User: The target is an HD domain-containing protein from Burkholderiales: MKLLDAYKLAATLHAGQVDKGGRPYIEHLSRVFIRVLEQGGERDQQIAALLHDAIEDGHTTEDSLLELGVPRTAVELIAVLTRREGQSYSDYIRGVLARDRAALVKRCDLADNLDEERLNVLAPQVSQRLKAKYGGALSILDGLVQDAA

The starting design is an 80-residue minibinder: MSKKEKFVELFKVLIKEMLEDLSEEQKDDPEIQEAVEEFYEVADRIGSDAEKAQEAFDILQKLVDGSLTPEQAKEKLSKI

How does it sit on the target?

Model: All structures and outcomes here are computed predictions, with no lab measurement behind them. The binder's first helix lays Leu10, Val13 and Leu14 across a largely hydrophobic patch that includes target Leu3, Leu4, Tyr7, Phe33, Ile34 and Leu37. Binder Phe57 joins from the fourth helix. Around the rim, binder Lys6, Glu17, Asp21 and Asp58 form salt bridges with target Glu38, Arg43, Lys2 and Lys8, respectively.

User: With that as the baseline, what does changing binder methionine 18 to glycine do?

Model: Predicted binding is essentially unchanged, so the baseline stays. Met18's contact with target Leu4 disappears, while binder Glu17 gains a hydrogen bond to that residue's backbone, which may compensate.

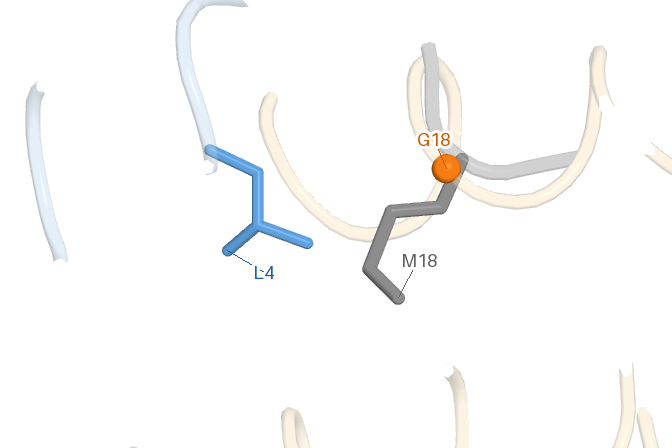
Methionine 18 to glycine near target Leu4, with the old side chain gray, the new one orange and the target blue. Dashes in these pictures mark polar contacts in a single prediction; the text counts only contacts that most of the models share.

User: What about methionine 1 to leucine, alanine 50 to glycine and phenylalanine 57 to leucine?

Model: The modelled interaction gets weaker, and the variant is dropped. Leu57 still meets target Tyr7 but no longer reaches Leu4, while binder positions 1 and 50 only graze the target either way. The lost contact or glycine's tendency to loosen a helix could be responsible.

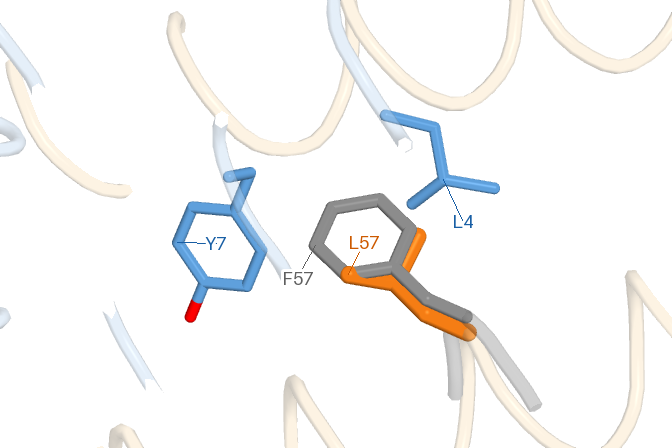
Phenylalanine 57 to leucine beside target Leu4 and Tyr7.

User: And aspartate 58 to serine?

Model: Predicted binding stays about level, and Asp58 is retained. Serine gives up the salt bridge to target Lys8, suggesting that this charge pair contributes little.

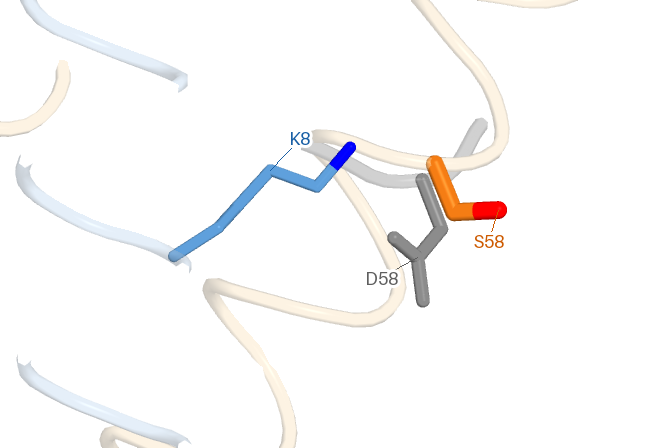
Aspartate 58 to serine near target Lys8.

User: How does serine 48 to threonine fare?

Model: It makes no real difference to the modelled interaction and is not kept. Either residue in this binder loop only brushes target Arg23 and Glu27, leaving the added methyl group little to engage.

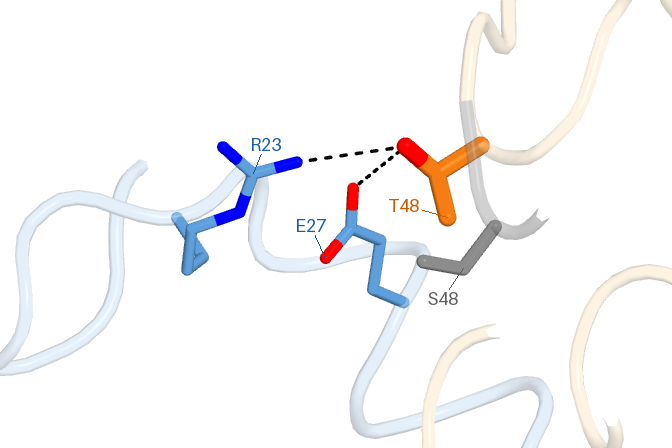
Serine 48 to threonine near target Arg23 and Glu27.

User: What comes of phenylalanine 11 to methionine?

Model: Predicted binding is improved, making this the new baseline. Neither residue has a lasting contact with the target, so the contacts don't explain the gain. Flexible methionine might help the first helix settle against the rest of the binder.

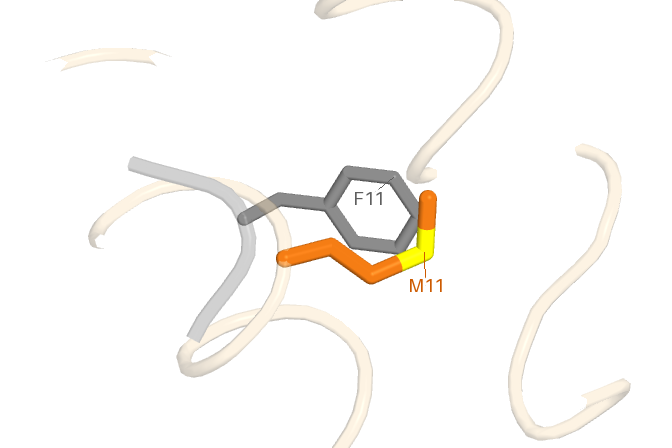
Phenylalanine 11 to methionine, with no target residue close enough to draw.

User: Suppose we change lysine 6 to glutamate, glutamate 17 to methionine and methionine 18 to asparagine?

Model: The modelled interaction gets far weaker, so the baseline stands. The binder can no longer be placed reliably, leaving its new contacts unknown. The substitutions remove the charges that paired Lys6 with target Glu38 and Glu17 with target Arg43, along with the methionine against target Leu4. Those losses may add up, but none is isolated.

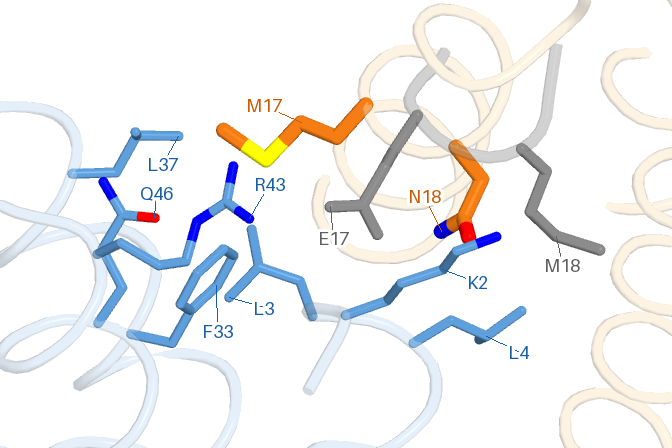
Glutamate 17 to methionine and methionine 18 to asparagine near target Lys2, Leu3, Leu4 and Arg43.

User: What about lysine 3 to isoleucine, phenylalanine 7 to tyrosine and glutamate 17 to proline?

Model: Overall, predicted binding is about the same, and none is carried forward. Pro17 loses glutamate's contacts, including the bridge to target Arg43, and Ile3 trades target Glu117 and Arg118 for Glu27. However, binder Tyr7 gains a hydrogen bond to the target's own Tyr7, as does binder Ser48 to target Glu27. Gains may offset losses, even though proline usually disrupts helices.

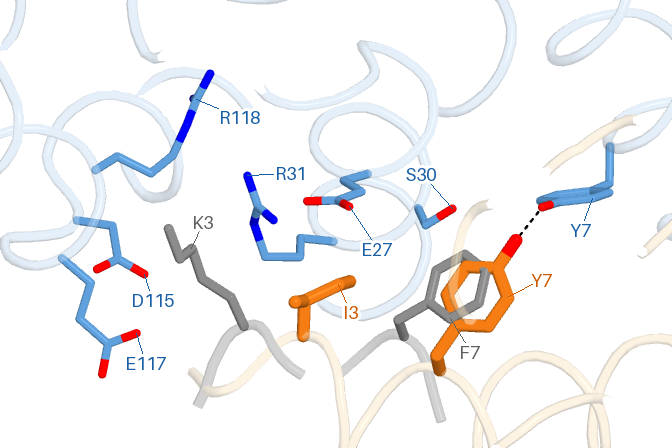
Lysine 3 to isoleucine and phenylalanine 7 to tyrosine near target Tyr7, Glu27, Ser30 and Arg31.

User: And leucine 10 to phenylalanine?

Model: The modelled interaction gets stronger, and Phe10 enters the baseline. Like leucine, it lies against target Tyr7, Ser30 and Phe33, and its ring may fill this aromatic patch more fully. Elsewhere, the backbone of binder Lys3 gains a hydrogen bond to target Glu117.

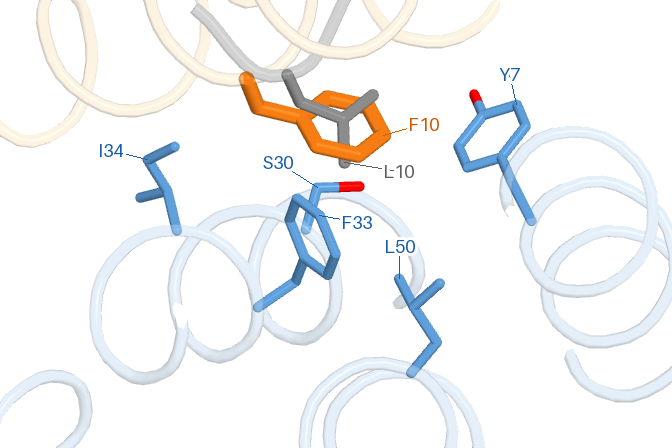
Leucine 10 to phenylalanine among target Tyr7, Ser30, Phe33, Ile34 and Leu50.

User: What happens with lysine 4 to glutamate, leucine 14 to asparagine and serine 48 to asparagine?

Model: Predicted binding is sharply reduced, and the variant is discarded. No dependable bound arrangement emerges. Binder positions 4 and 48 are marginal in the baseline, whereas Leu14 nestles against target Leu3, Leu4 and Tyr7. A polar amide in that greasy site is the likeliest cause, though it is not tested alone.

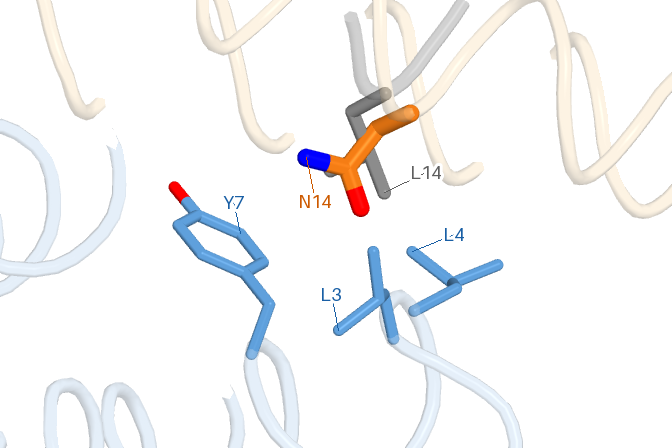
Leucine 14 to asparagine beside target Leu3, Leu4 and Tyr7.

User: How about lysine 3 to histidine, lysine 6 to tyrosine and glutamate 9 to arginine?

Model: Together they improve predicted binding, and all three join the baseline. His3 adds hydrogen bonds to target Arg31 and Asp115. Tyr6 hydrogen-bonds to target Arg35, where lysine put a like charge nearby. Arg9 replaces an acid close to target Glu38 and takes over Lys6's salt bridge to it. Better charge matching plausibly helps, but the credit belongs to the set.

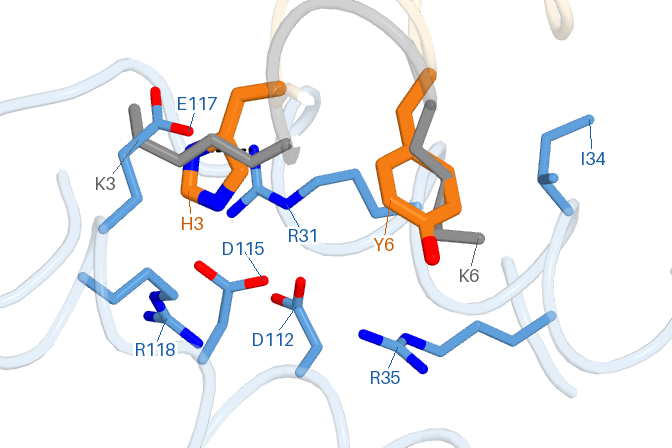
Lysine 3 to histidine and lysine 6 to tyrosine near target Arg31, Arg35, Asp115 and Glu117.

User: What does glutamate 17 to aspartate do?

Model: The modelled interaction holds steady, so Glu17 stays. The shorter acid keeps the bridge to target Arg43 and the hydrogen bond to target Leu3's backbone, and adds a bridge to target Lys2. Binder His3 and Tyr6 each lose a hydrogen bond, perhaps cancelling the gain.

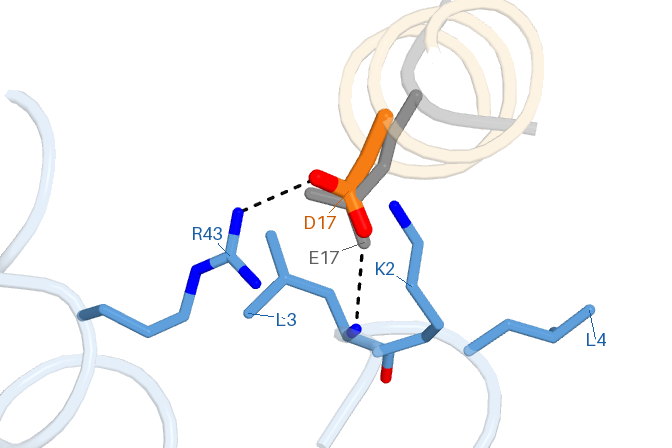
Glutamate 17 to aspartate near target Lys2, Leu3, Leu4 and Arg43.

User: And glutamate 17 to lysine?

Model: This greatly reduces predicted binding and is not adopted. Lysine touches target Leu3 and Leu37, but the Arg43 salt bridge and the backbone hydrogen bond are gone. Binder His3 also loses its bonds to target Arg31 and Asp115. A positive charge near target Lys2 and Arg43 is probably repelled.

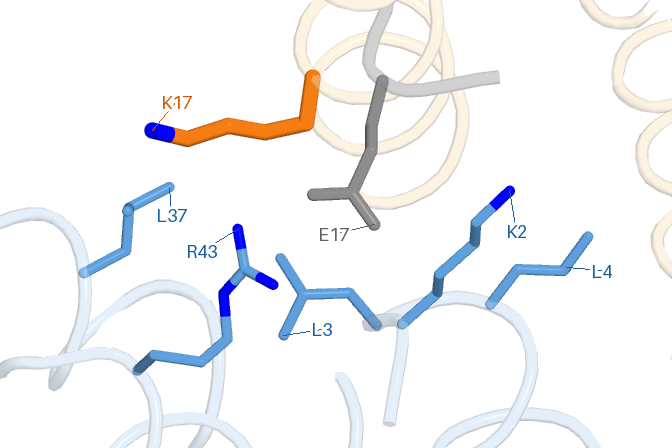
Glutamate 17 to lysine near target Lys2, Leu3, Leu37 and Arg43.

User: What follows from leucine 14 to histidine, methionine 18 to glutamine and glutamine 54 to alanine?

Model: The modelled interaction gets much weaker, leaving the baseline as it is. His14 still meets target Leu3 and Leu4 but exchanges Tyr7 for Phe33. Gln18 stays against target Leu4, and Ala54 loses glutamine's contact with target Lys8. Polarity at binder position 14 is again a suspect, although the other substitutions may contribute.

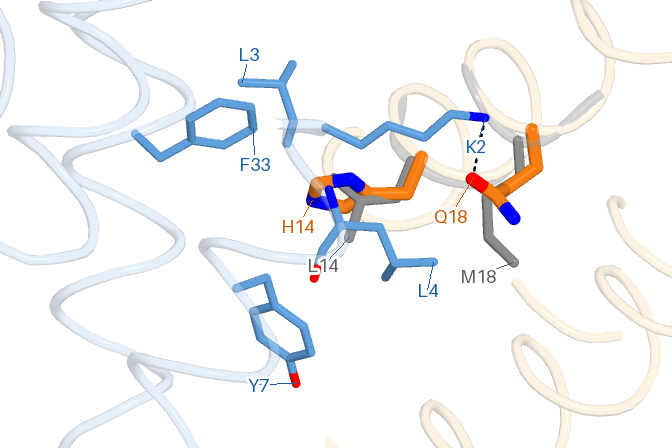
Leucine 14 to histidine and methionine 18 to glutamine near target Leu3, Leu4, Tyr7 and Phe33.

User: What about phenylalanine 57 to leucine by itself?

Model: Predicted binding is effectively unchanged, and Phe57 remains. Here leucine reaches both target Leu4 and Tyr7, so a ring seems unnecessary. The earlier drop with Leu57 may reflect its companion substitutions or the different baseline.

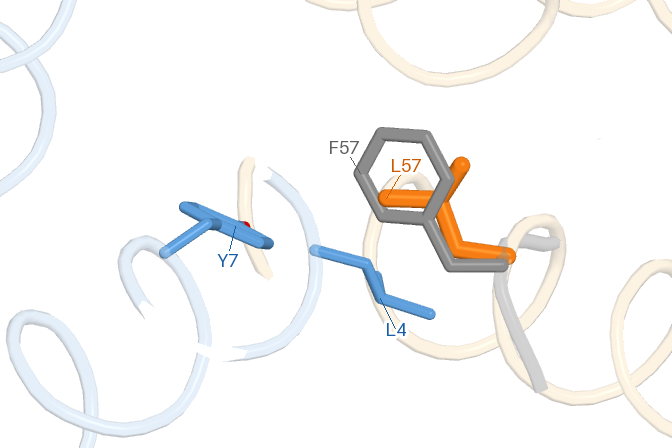
Phenylalanine 57 to leucine next to target Leu4 and Tyr7.

User: And phenylalanine 10 to methionine, glutamate 17 to aspartate and methionine 18 to glutamate?

Model: The modelled interaction gets stronger, and this variant becomes the baseline. Met10 covers target Tyr7, Ser30, Phe33 and Ile34, giving up Leu50. Asp17 bridges target Lys2 and Arg43, while Glu18 keeps the contact with target Leu4. Binder Leu14 now reaches target Phe33, and binder Gln61 reaches target Leu4, suggesting a closer fit. Asp17 alone is neutral, so the gain presumably needs one or both of the others.

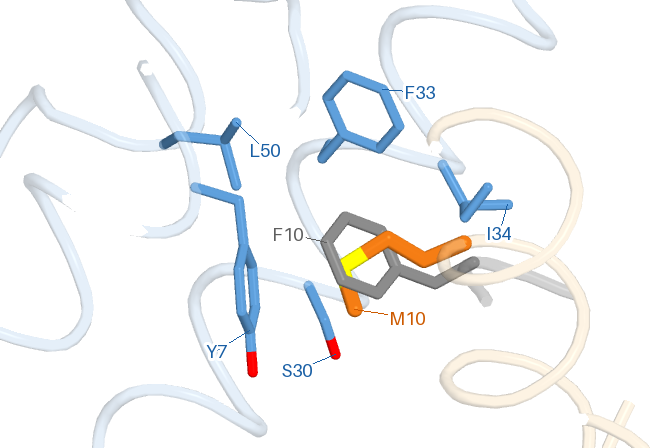
Phenylalanine 10 to methionine among target Tyr7, Ser30, Phe33, Ile34 and Leu50.

User: How do tyrosine 6 to glutamate, arginine 9 to threonine and methionine 10 to phenylalanine fare?

Model: Predicted binding is reduced, so they are set aside. Glu6 keeps target Arg31 but loses Ile34, and Thr9 only skims Ile34, with no bridge to target Glu38. Phe10 retains methionine's contacts and is favorable in an earlier baseline, which points tentatively to positions 6 and 9.

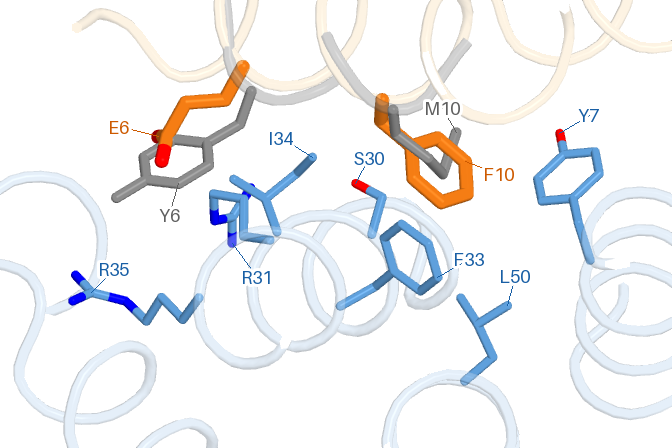
Methionine 10 to phenylalanine and tyrosine 6 to glutamate near target Tyr7, Arg31, Phe33 and Ile34.

User: What about glutamate 18 to serine?

Model: The modelled interaction is much the same, and Glu18 stays. Serine hardly reaches target Lys2 and Leu4, so glutamate's firmer contact with Leu4 appears dispensable.

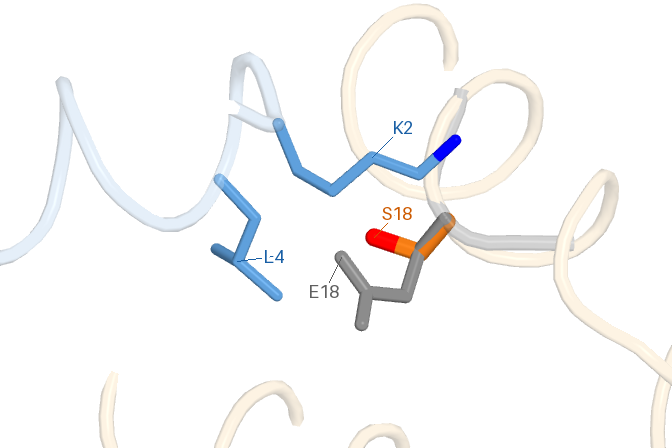
Glutamate 18 to serine near target Lys2 and Leu4.

User: And tyrosine 6 to valine, phenylalanine 7 to isoleucine and phenylalanine 57 to leucine?

Model: Predicted binding is heavily reduced, and the baseline is kept. Val6 leaves target Ile34 for Glu27 and Ser30, Ile7 moves from target Ser30 to Glu27, and binder His3 loses its hydrogen bonds to target Arg31 and Asp115. Leu57 keeps its contacts and is neutral alone in an earlier baseline, so the smaller, beta-branched residues probably displace the start of the first helix.

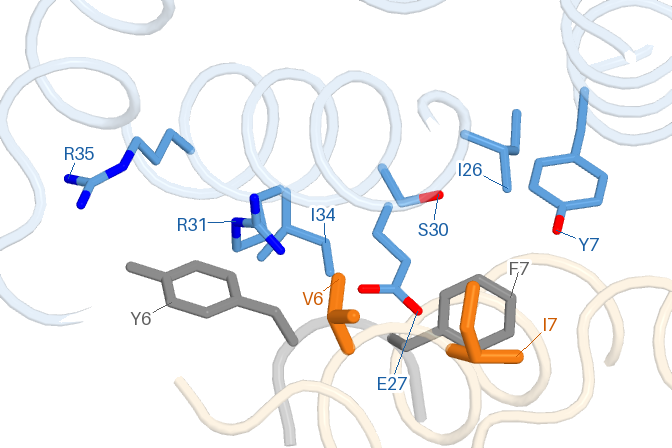
Tyrosine 6 to valine and phenylalanine 7 to isoleucine near target Glu27, Ser30, Arg31 and Ile34.

User: Which design is best overall, and what does this target want from a binder?

Model: The best in these predictions is: MSHKEYFVRMMKVLIKDELEDLSEEQKDDPEIQEAVEEFYEVADRIGSDAEKAQEAFDILQKLVDGSLTPEQAKEKLSKI

It differs from the start by His3, Tyr6, Arg9, Met10, Met11, Asp17 and Glu18. Its predicted binding is greatly improved, and its interface is modelled with confidence.

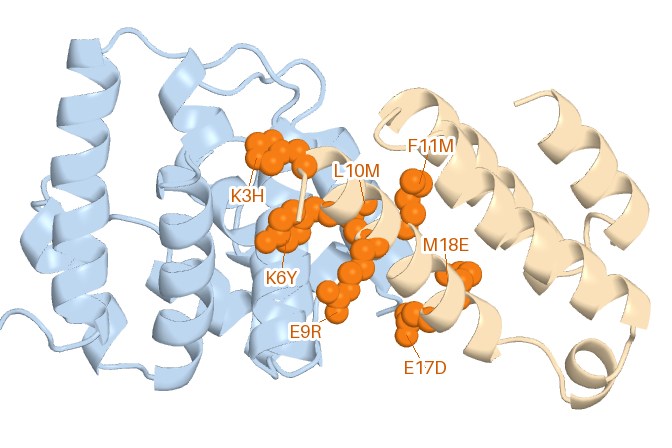
The whole final complex, with the target pale blue, the binder pale orange and side chains that differ from the start as orange spheres.

The predictions favor a hydrophobic stripe on the binder's first helix, facing target Leu3, Leu4, Tyr7, Phe33 and Ile34. That means methionine or phenylalanine at position 10, alongside Val13 and Leu14, supported by phenylalanine or leucine at 57. Methionine is also favored at 11, despite lacking steady target contact.

At the rim, they favor complementary polar groups: an acid at binder position 17 facing target Lys2 and Arg43, and, as a set, His3 by target Arg31 and Asp115, Tyr6 over target Arg31 and Ile34, and Arg9 paired with target Glu38. Binder positions 18, 48 and 58 tolerate the single substitutions tried.

The clearest thing to avoid is a positive charge at binder position 17. On the less direct evidence of combined substitutions, the predictions also disfavor polar residues at 14, beta-branched replacements for the rings at 6 and 7, and giving up Tyr6 and Arg9 together.